Engineer: The DUF1476 domain-containing protein from Rhodobacterales presents helices with aromatic and aliphatic side chains next to charged ones. How does a nanobody cover the greasy surface without stranding a charge?

The target is: MTTFDDREAAYEAKFVHDAEMEFLAQASRNKHIAFWAAALLGMTAEEAVRYAKDIIRVDLEEGGEKAVLAKLMADLKGERTEERVRQLMGEFLVEARERASKGEIRSML

The starting nanobody is: QLQLVESGGGLVQAGGSMRLSCAASRNIRFDVMGWHRQAPGKQRELVAKIEGTDAEYADSVKGRFTISRDNTKNTVYLQMNSLKVEDTAVYYCAAFAAWDGESYWGQGTQVTVSS

Backbone model:
Amino acid sequence: MTTFDDREAAYEAKFVHDAEMEFLAQASRNKHIAFWAAALLGMTAEEAVRYAKDIIRVDLEEGGEKAVLAKLMADLKGERTEERVRQLMGEFLVEARERASKGEIRSML
Amino acid sequence: QLQLVESGGGLVQAGGSMRLSCAASRNIRFDVMGWHRQAPGKQRELVAKIEGTDAEYADSVKGRFTISRDNTKNTVYLQMNSLKVEDTAVYYCAAFAAWDGESYWGQGTQVTVSS
């Protein structure tokens, strides 16, 4: 039968799972916006992978979403407006969260 | 995976118009879609690409060709007006998929412009 400890463990497992899903969704958003930018910039497949890793690194090490946006704006050099890039980052995140909730996120990179 | 199927090609007189379609096997909302062409004995070249509603064209087709998309039908179009003999080529639909960083190509459709 369910005990207090079993119920507490279930809450804790769910909390960890949700945090992991959000982390994966944000990484997925960074990968997708990076591939999107790479396509606009005419990068090769190998260059696009390196760019995606760099965008993910910027998110984790240089100031999160704000740093990612700043790098994208610098690299795109007027190909798109900041408003468009912000919109796409948000849309990619919504899509990534939906896929994470369905267990459809591919393994990380 | 993404499968792309072109249609709408054929024979047309110079000065005429033609519309190509590219049907995708899944949602293309986040993909950079494009049309490329390859004339006999020449390298494949980008003709037009579209991301969202923002389109970009090769100089040789600006003002004559229009790329568009209908995301509800997962379809990309190329409207070609004022066609010239030098537009004769096999036209390929292409996608750069943001989701996986891969490029996908259709099998192509022949466009022949007669003088």

Analyst: We can compare mutants with the reference, the best design so far. Every structure and outcome here is predicted rather than measured. Numbering is sequential along each chain, not an antibody scheme, and all replacements are in the binder.

Engineer: What does G101A do in CDR3?

Analyst: It scores about level with the start, which stays the reference. Glycine only grazes target F35 and A45, whereas alanine rests against F35. Binder W99 also gains target A96 while binder V32 loses target A39, with no net benefit.

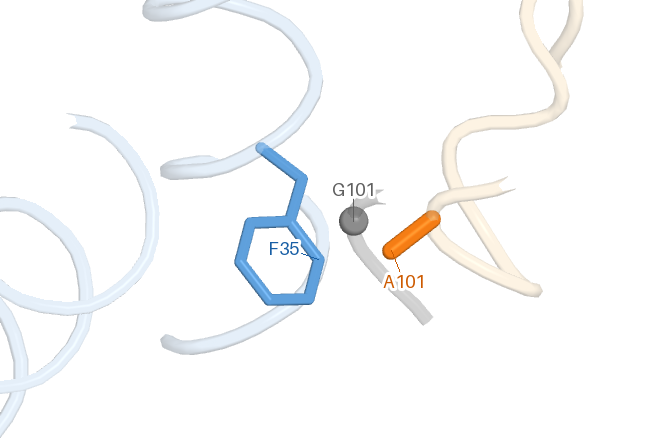
G101A beside target F35, with the old side chain gray, the new one orange and target residues blue. These views use one predicted model apiece and draw its polar contacts as dashes; only those that persist from model to model count as bonds in the text.

Engineer: And E51N, in CDR2?

Analyst: Computed binding goes down sharply. The glutamate hydrogen-bonds to target W36, lies against W36 and L40, and forms salt bridges with R80 and R84. Asparagine is shorter and neutral, which may be why the model finds no reliable pose.

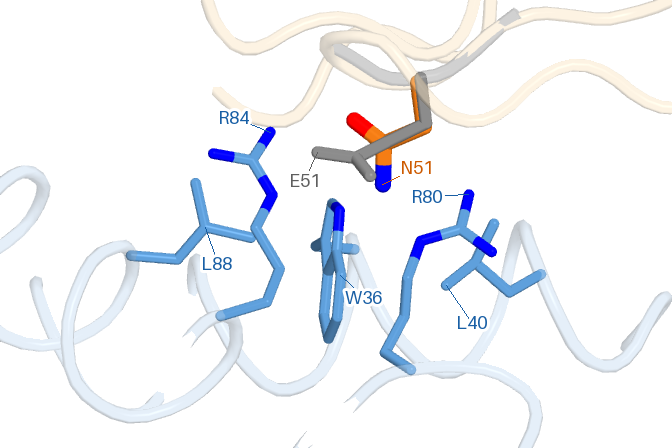
E51N laid onto the earlier pose, with target W36, L40, R80 and R84.

Engineer: What about reversing a CDR2 charge with E56R?

Analyst: The modelled interaction is essentially unchanged, so E56 stays. Arginine turns a like-charge encounter with target E79 into a salt bridge, but sits near target R80, and binder R69 now approaches target R84. The attraction and repulsions plausibly cancel.

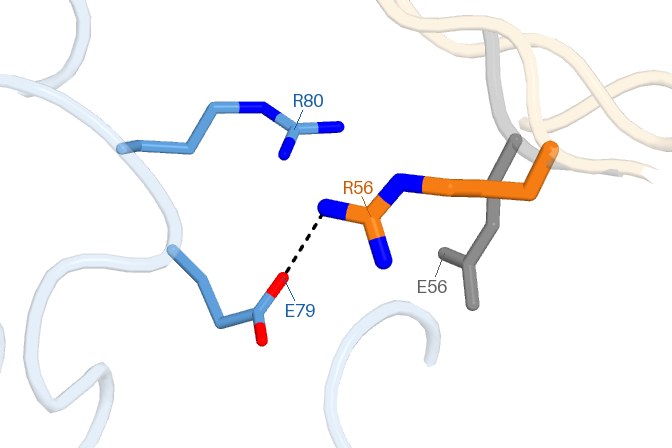
E56R with target E79 and R80.

Engineer: How does V32E/F96Y fare?

Analyst: It scores far below the reference. Binder V32 in CDR1 and F96 in CDR3 both cover target A39, and F96 also meets target F35. The mutant cannot be placed confidently. A carboxylate on this nonpolar patch may be costly, though the two replacements aren't separated.

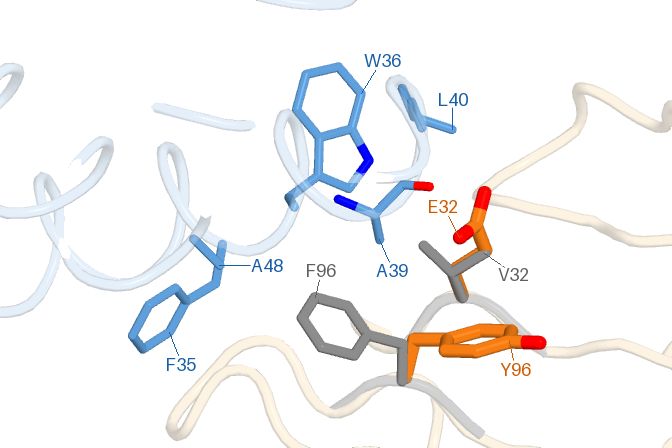
V32E/F96Y overlaid on the earlier pose, near target F35, A39 and L40.

Engineer: And V32L/E102G?

Analyst: Computed binding goes up greatly, and this becomes the reference. Leucine lies against target A39 as valine did, and its extra carbon may fill the space better. Position 102, in CDR3, has no lasting target contact either way. Binder F30 trades target E95 for L88, and binder F96 loses target F35. This pair alone doesn't tell us which replacement matters.

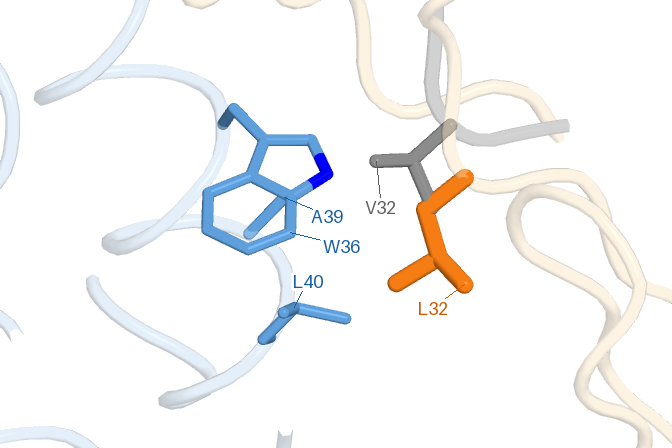
V32L with target W36, A39 and L40.

Engineer: What happens with E51F/W99I?

Analyst: It is far less likely to bind, by the model, and has no dependable pose. Phenylalanine cannot make the glutamate's salt bridges. In CDR3, isoleucine replaces a broad ring that lay against target H32, E95, R99 and M108, on a residue whose backbone hydrogen-bonded to H32. Either loss could contribute.

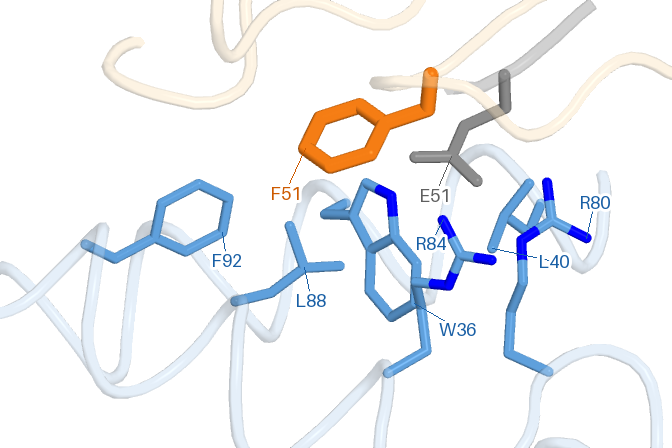
E51F among target W36, L40, R80 and R84.

Engineer: How about G52W/D100R?

Analyst: The modelled interaction gets much weaker, with no settled placement. Binder G52 in CDR2 only brushes target R84, as D100 in CDR3 does target F35, so lost contacts explain little. Added bulk, lost glycine flexibility or the reversed charge might be responsible.

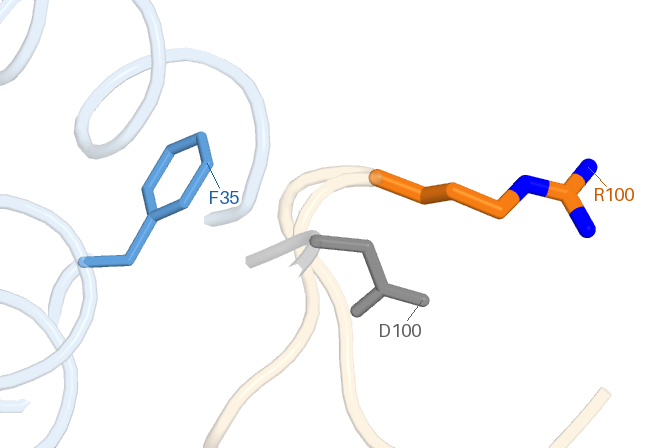
D100R laid onto the earlier pose, beside target F35.

Engineer: And E51W alone?

Analyst: It is computed to be strongly unfavorable, and the pose is uncertain. Tryptophan could in principle sit on target W36 and L40, but it offers R80 and R84 no negative charge. Hydrophobic surface apparently cannot stand in for those salt bridges.

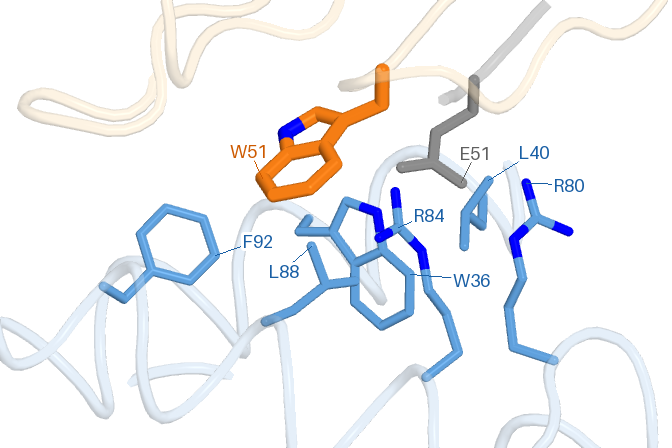
E51W with target W36, L40, R80 and R84.

Engineer: What does F30Y do in CDR1?

Analyst: It scores above the reference and takes its place. The ring still lies against target L88, E91 and F92, while the new hydroxyl hydrogen-bonds to E91 and E95. Those bonds seem to outweigh binder A98 losing target F92 and binder W99 losing target E95 and M108.

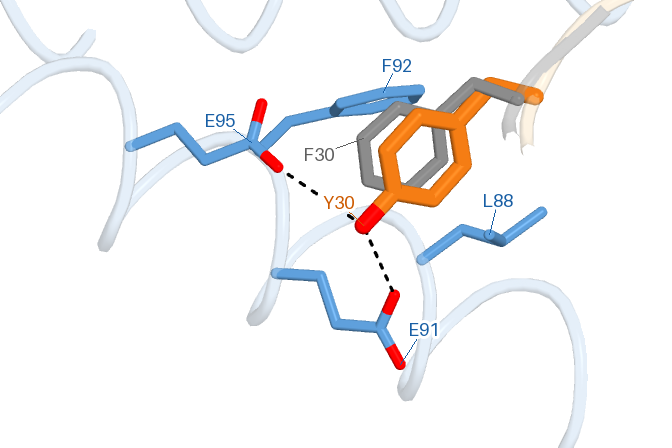
F30Y with target L88, E91, F92 and E95.

Engineer: And E51S/F96P?

Analyst: Computed binding drops steeply, and no clear pose emerges. Serine is too short and uncharged to bridge target R80 and R84. Binder F96 by now only skims target A39, but proline could distort the base of CDR3. Their shares of the loss are unknown.

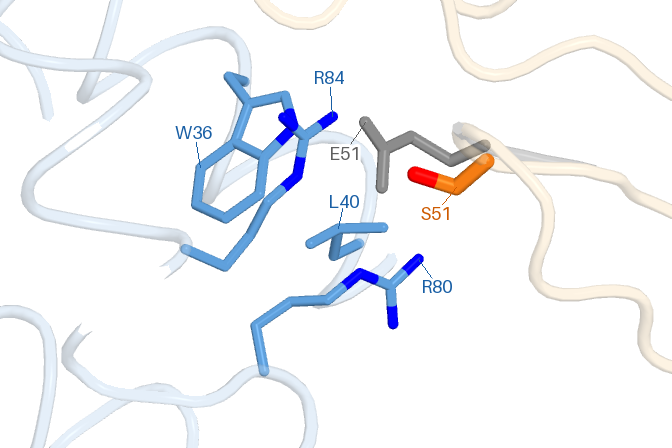
E51S superimposed on the earlier pose, with target W36, L40, R80 and R84.

Engineer: What about Y30R/G101I?

Analyst: This mutant scores far below the reference and lacks a trustworthy pose. Arginine might seem suited to target E91 and E95, but it gives up the ring against L88 and F92. Isoleucine also adds bulk where glycine grazed target F35 and A45, so either could be at fault.

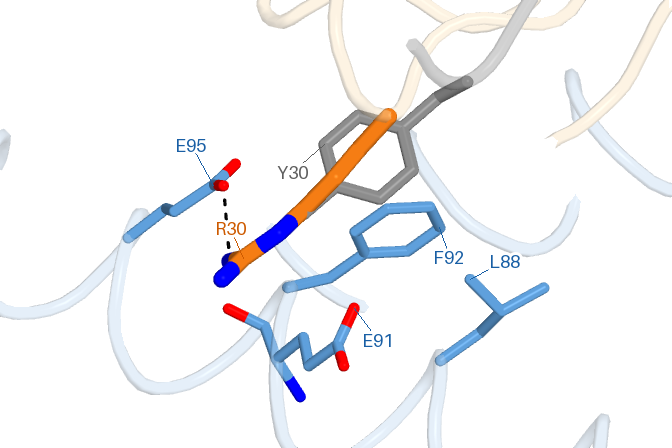
Y30R beside target L88, E91, F92 and E95.

Engineer: What if L32V restores the original valine?

Analyst: The modelled interaction gets much weaker, so leucine stays. Both residues touch target A39, and the contacts don't explain the gap. This single replacement does suggest that leucine accounts for much of the gain from V32L/E102G.

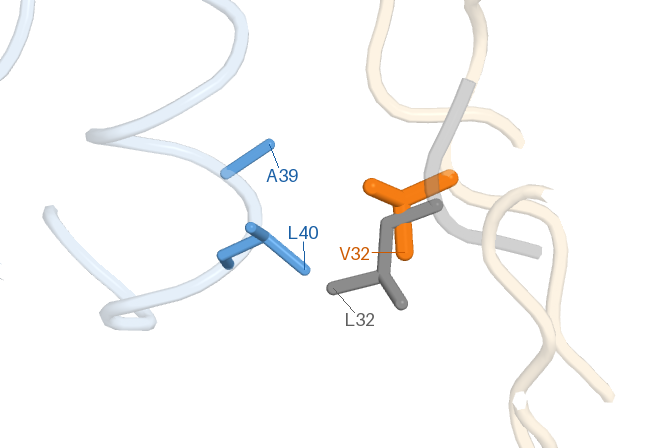
L32V with target A39 and L40.

Engineer: How does A98P fare in CDR3?

Analyst: It is less likely to bind, by the model. Proline keeps alanine's contact with target W36, and packing is added elsewhere, on target R80, A39 and F92. However, the hydrogen bonds from binder Y30 to target E91 and from the binder W99 backbone to target H32 disappear, perhaps because proline constrains the loop.

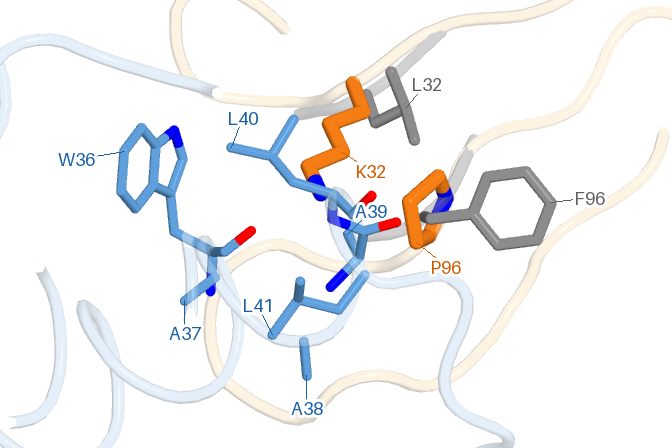
L32K/F96P laid onto the earlier pose, near target W36, A39 and L40.

Engineer: Before leaving A98P, what of the mutant that precedes it in the series, L32K/F96P?

Analyst: That one is computed to be highly unfavorable, with no reliable placement. Lysine puts a charge where leucine covered target A39, while proline replaces a ring that skimmed A39 and may again distort CDR3. The effects aren't separated. Neither this mutant nor A98P, with its smaller loss, displaces the reference.

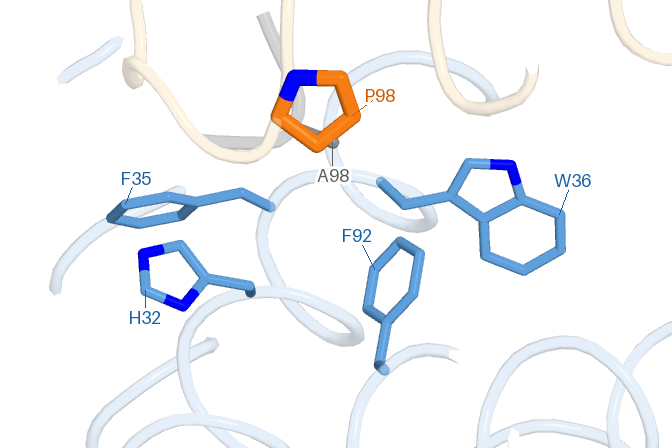
A98P with target H32, F35, W36 and F92.

Engineer: And A98D/W99P?

Analyst: Computed binding goes far down. Aspartate leaves target W36 and only brushes H32 and F35. Proline still meets target H32 and R99 but loses the backbone hydrogen bond. Binder A97 now bonds to H32 and touches F35, and binder D100 pairs with target K31. That apparently fails to compensate, as binder Y30 also loses target F92, and binder E51 loses its bond to W36 and its contact with L40.

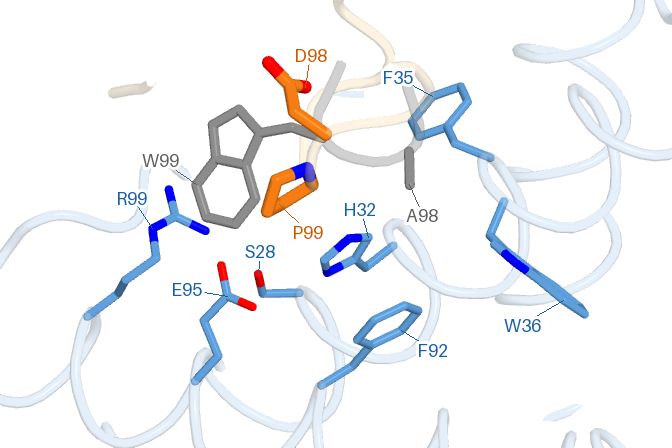
A98D/W99P with target H32, F35, W36 and R99.

Engineer: What does F96K/A98M do?

Analyst: The modelled interaction gets stronger, making this the reference. Where phenylalanine only skimmed target A39, lysine lies along it and hydrogen-bonds to the backbone of target M43. Methionine exchanges alanine's contact with target W36 for H32 and F92, and binder W99 regains target E95. Long, flexible side chains may suit both positions, but neither earns the credit alone.

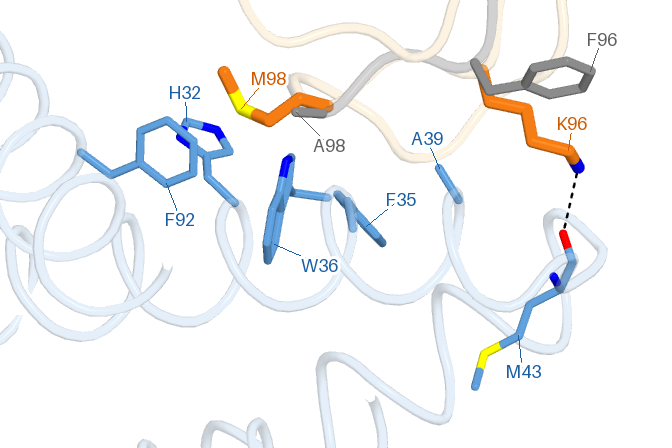
F96K/A98M with target H32, W36, A39, M43 and F92.

Engineer: And E51Y/K96Y?

Analyst: It scores far below the reference and adopts a different pose. Binder Y51 sits on target H32, F35 and W36, without the salt bridges to R80 and R84. Binder Y96 keeps no steady contact, giving up target A39 and M43. Losing both polar anchors may let the nanobody shift.

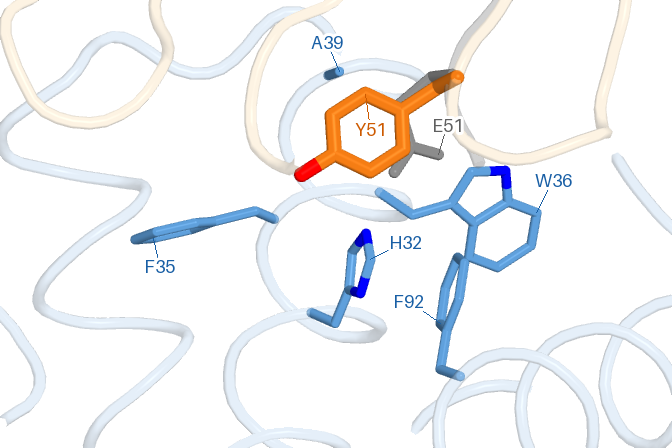
E51Y with the old binder laid onto the new pose, near target H32, F35 and W36.

Engineer: Which design comes out best overall?

Analyst: The one carrying F30Y/V32L/F96K/A98M/E102G, which scores far above the start and has a confidently predicted interface.

Its sequence is: QLQLVESGGGLVQAGGSMRLSCAASRNIRYDLMGWHRQAPGKQRELVAKIEGTDAEYADSVKGRFTISRDNTKNTVYLQMNSLKVEDTAVYYCAAKAMWDGGSYWGQGTQVTVSS

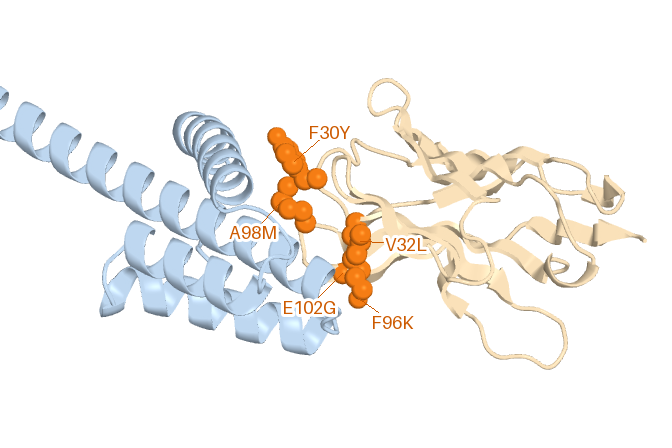
The final complex, with the target pale blue, the binder pale orange and side chains that differ from the start as orange spheres.

Engineer: So what does this target want from a binder?

Analyst: The predictions favor glutamate at binder position 51, bridging target R80 and R84 and bonding to W36. In CDR1 they favor leucine at 32 over target A39, and tyrosine at 30, with its ring on target L88 and F92 and its hydroxyl at E91. In CDR3 they favor K96 and M98 as a pair, alongside W99 against target H32, E95 and R99. Binder R29 and D54 add salt bridges to target E91 and R80, though neither is varied.

They disfavor every mutant that replaces E51, as well as valine at 32 and proline at 98. Charges at 32, prolines at 96 or 99, and bulky replacements of G52 or G101 also look worth avoiding, although that evidence comes only from paired replacements.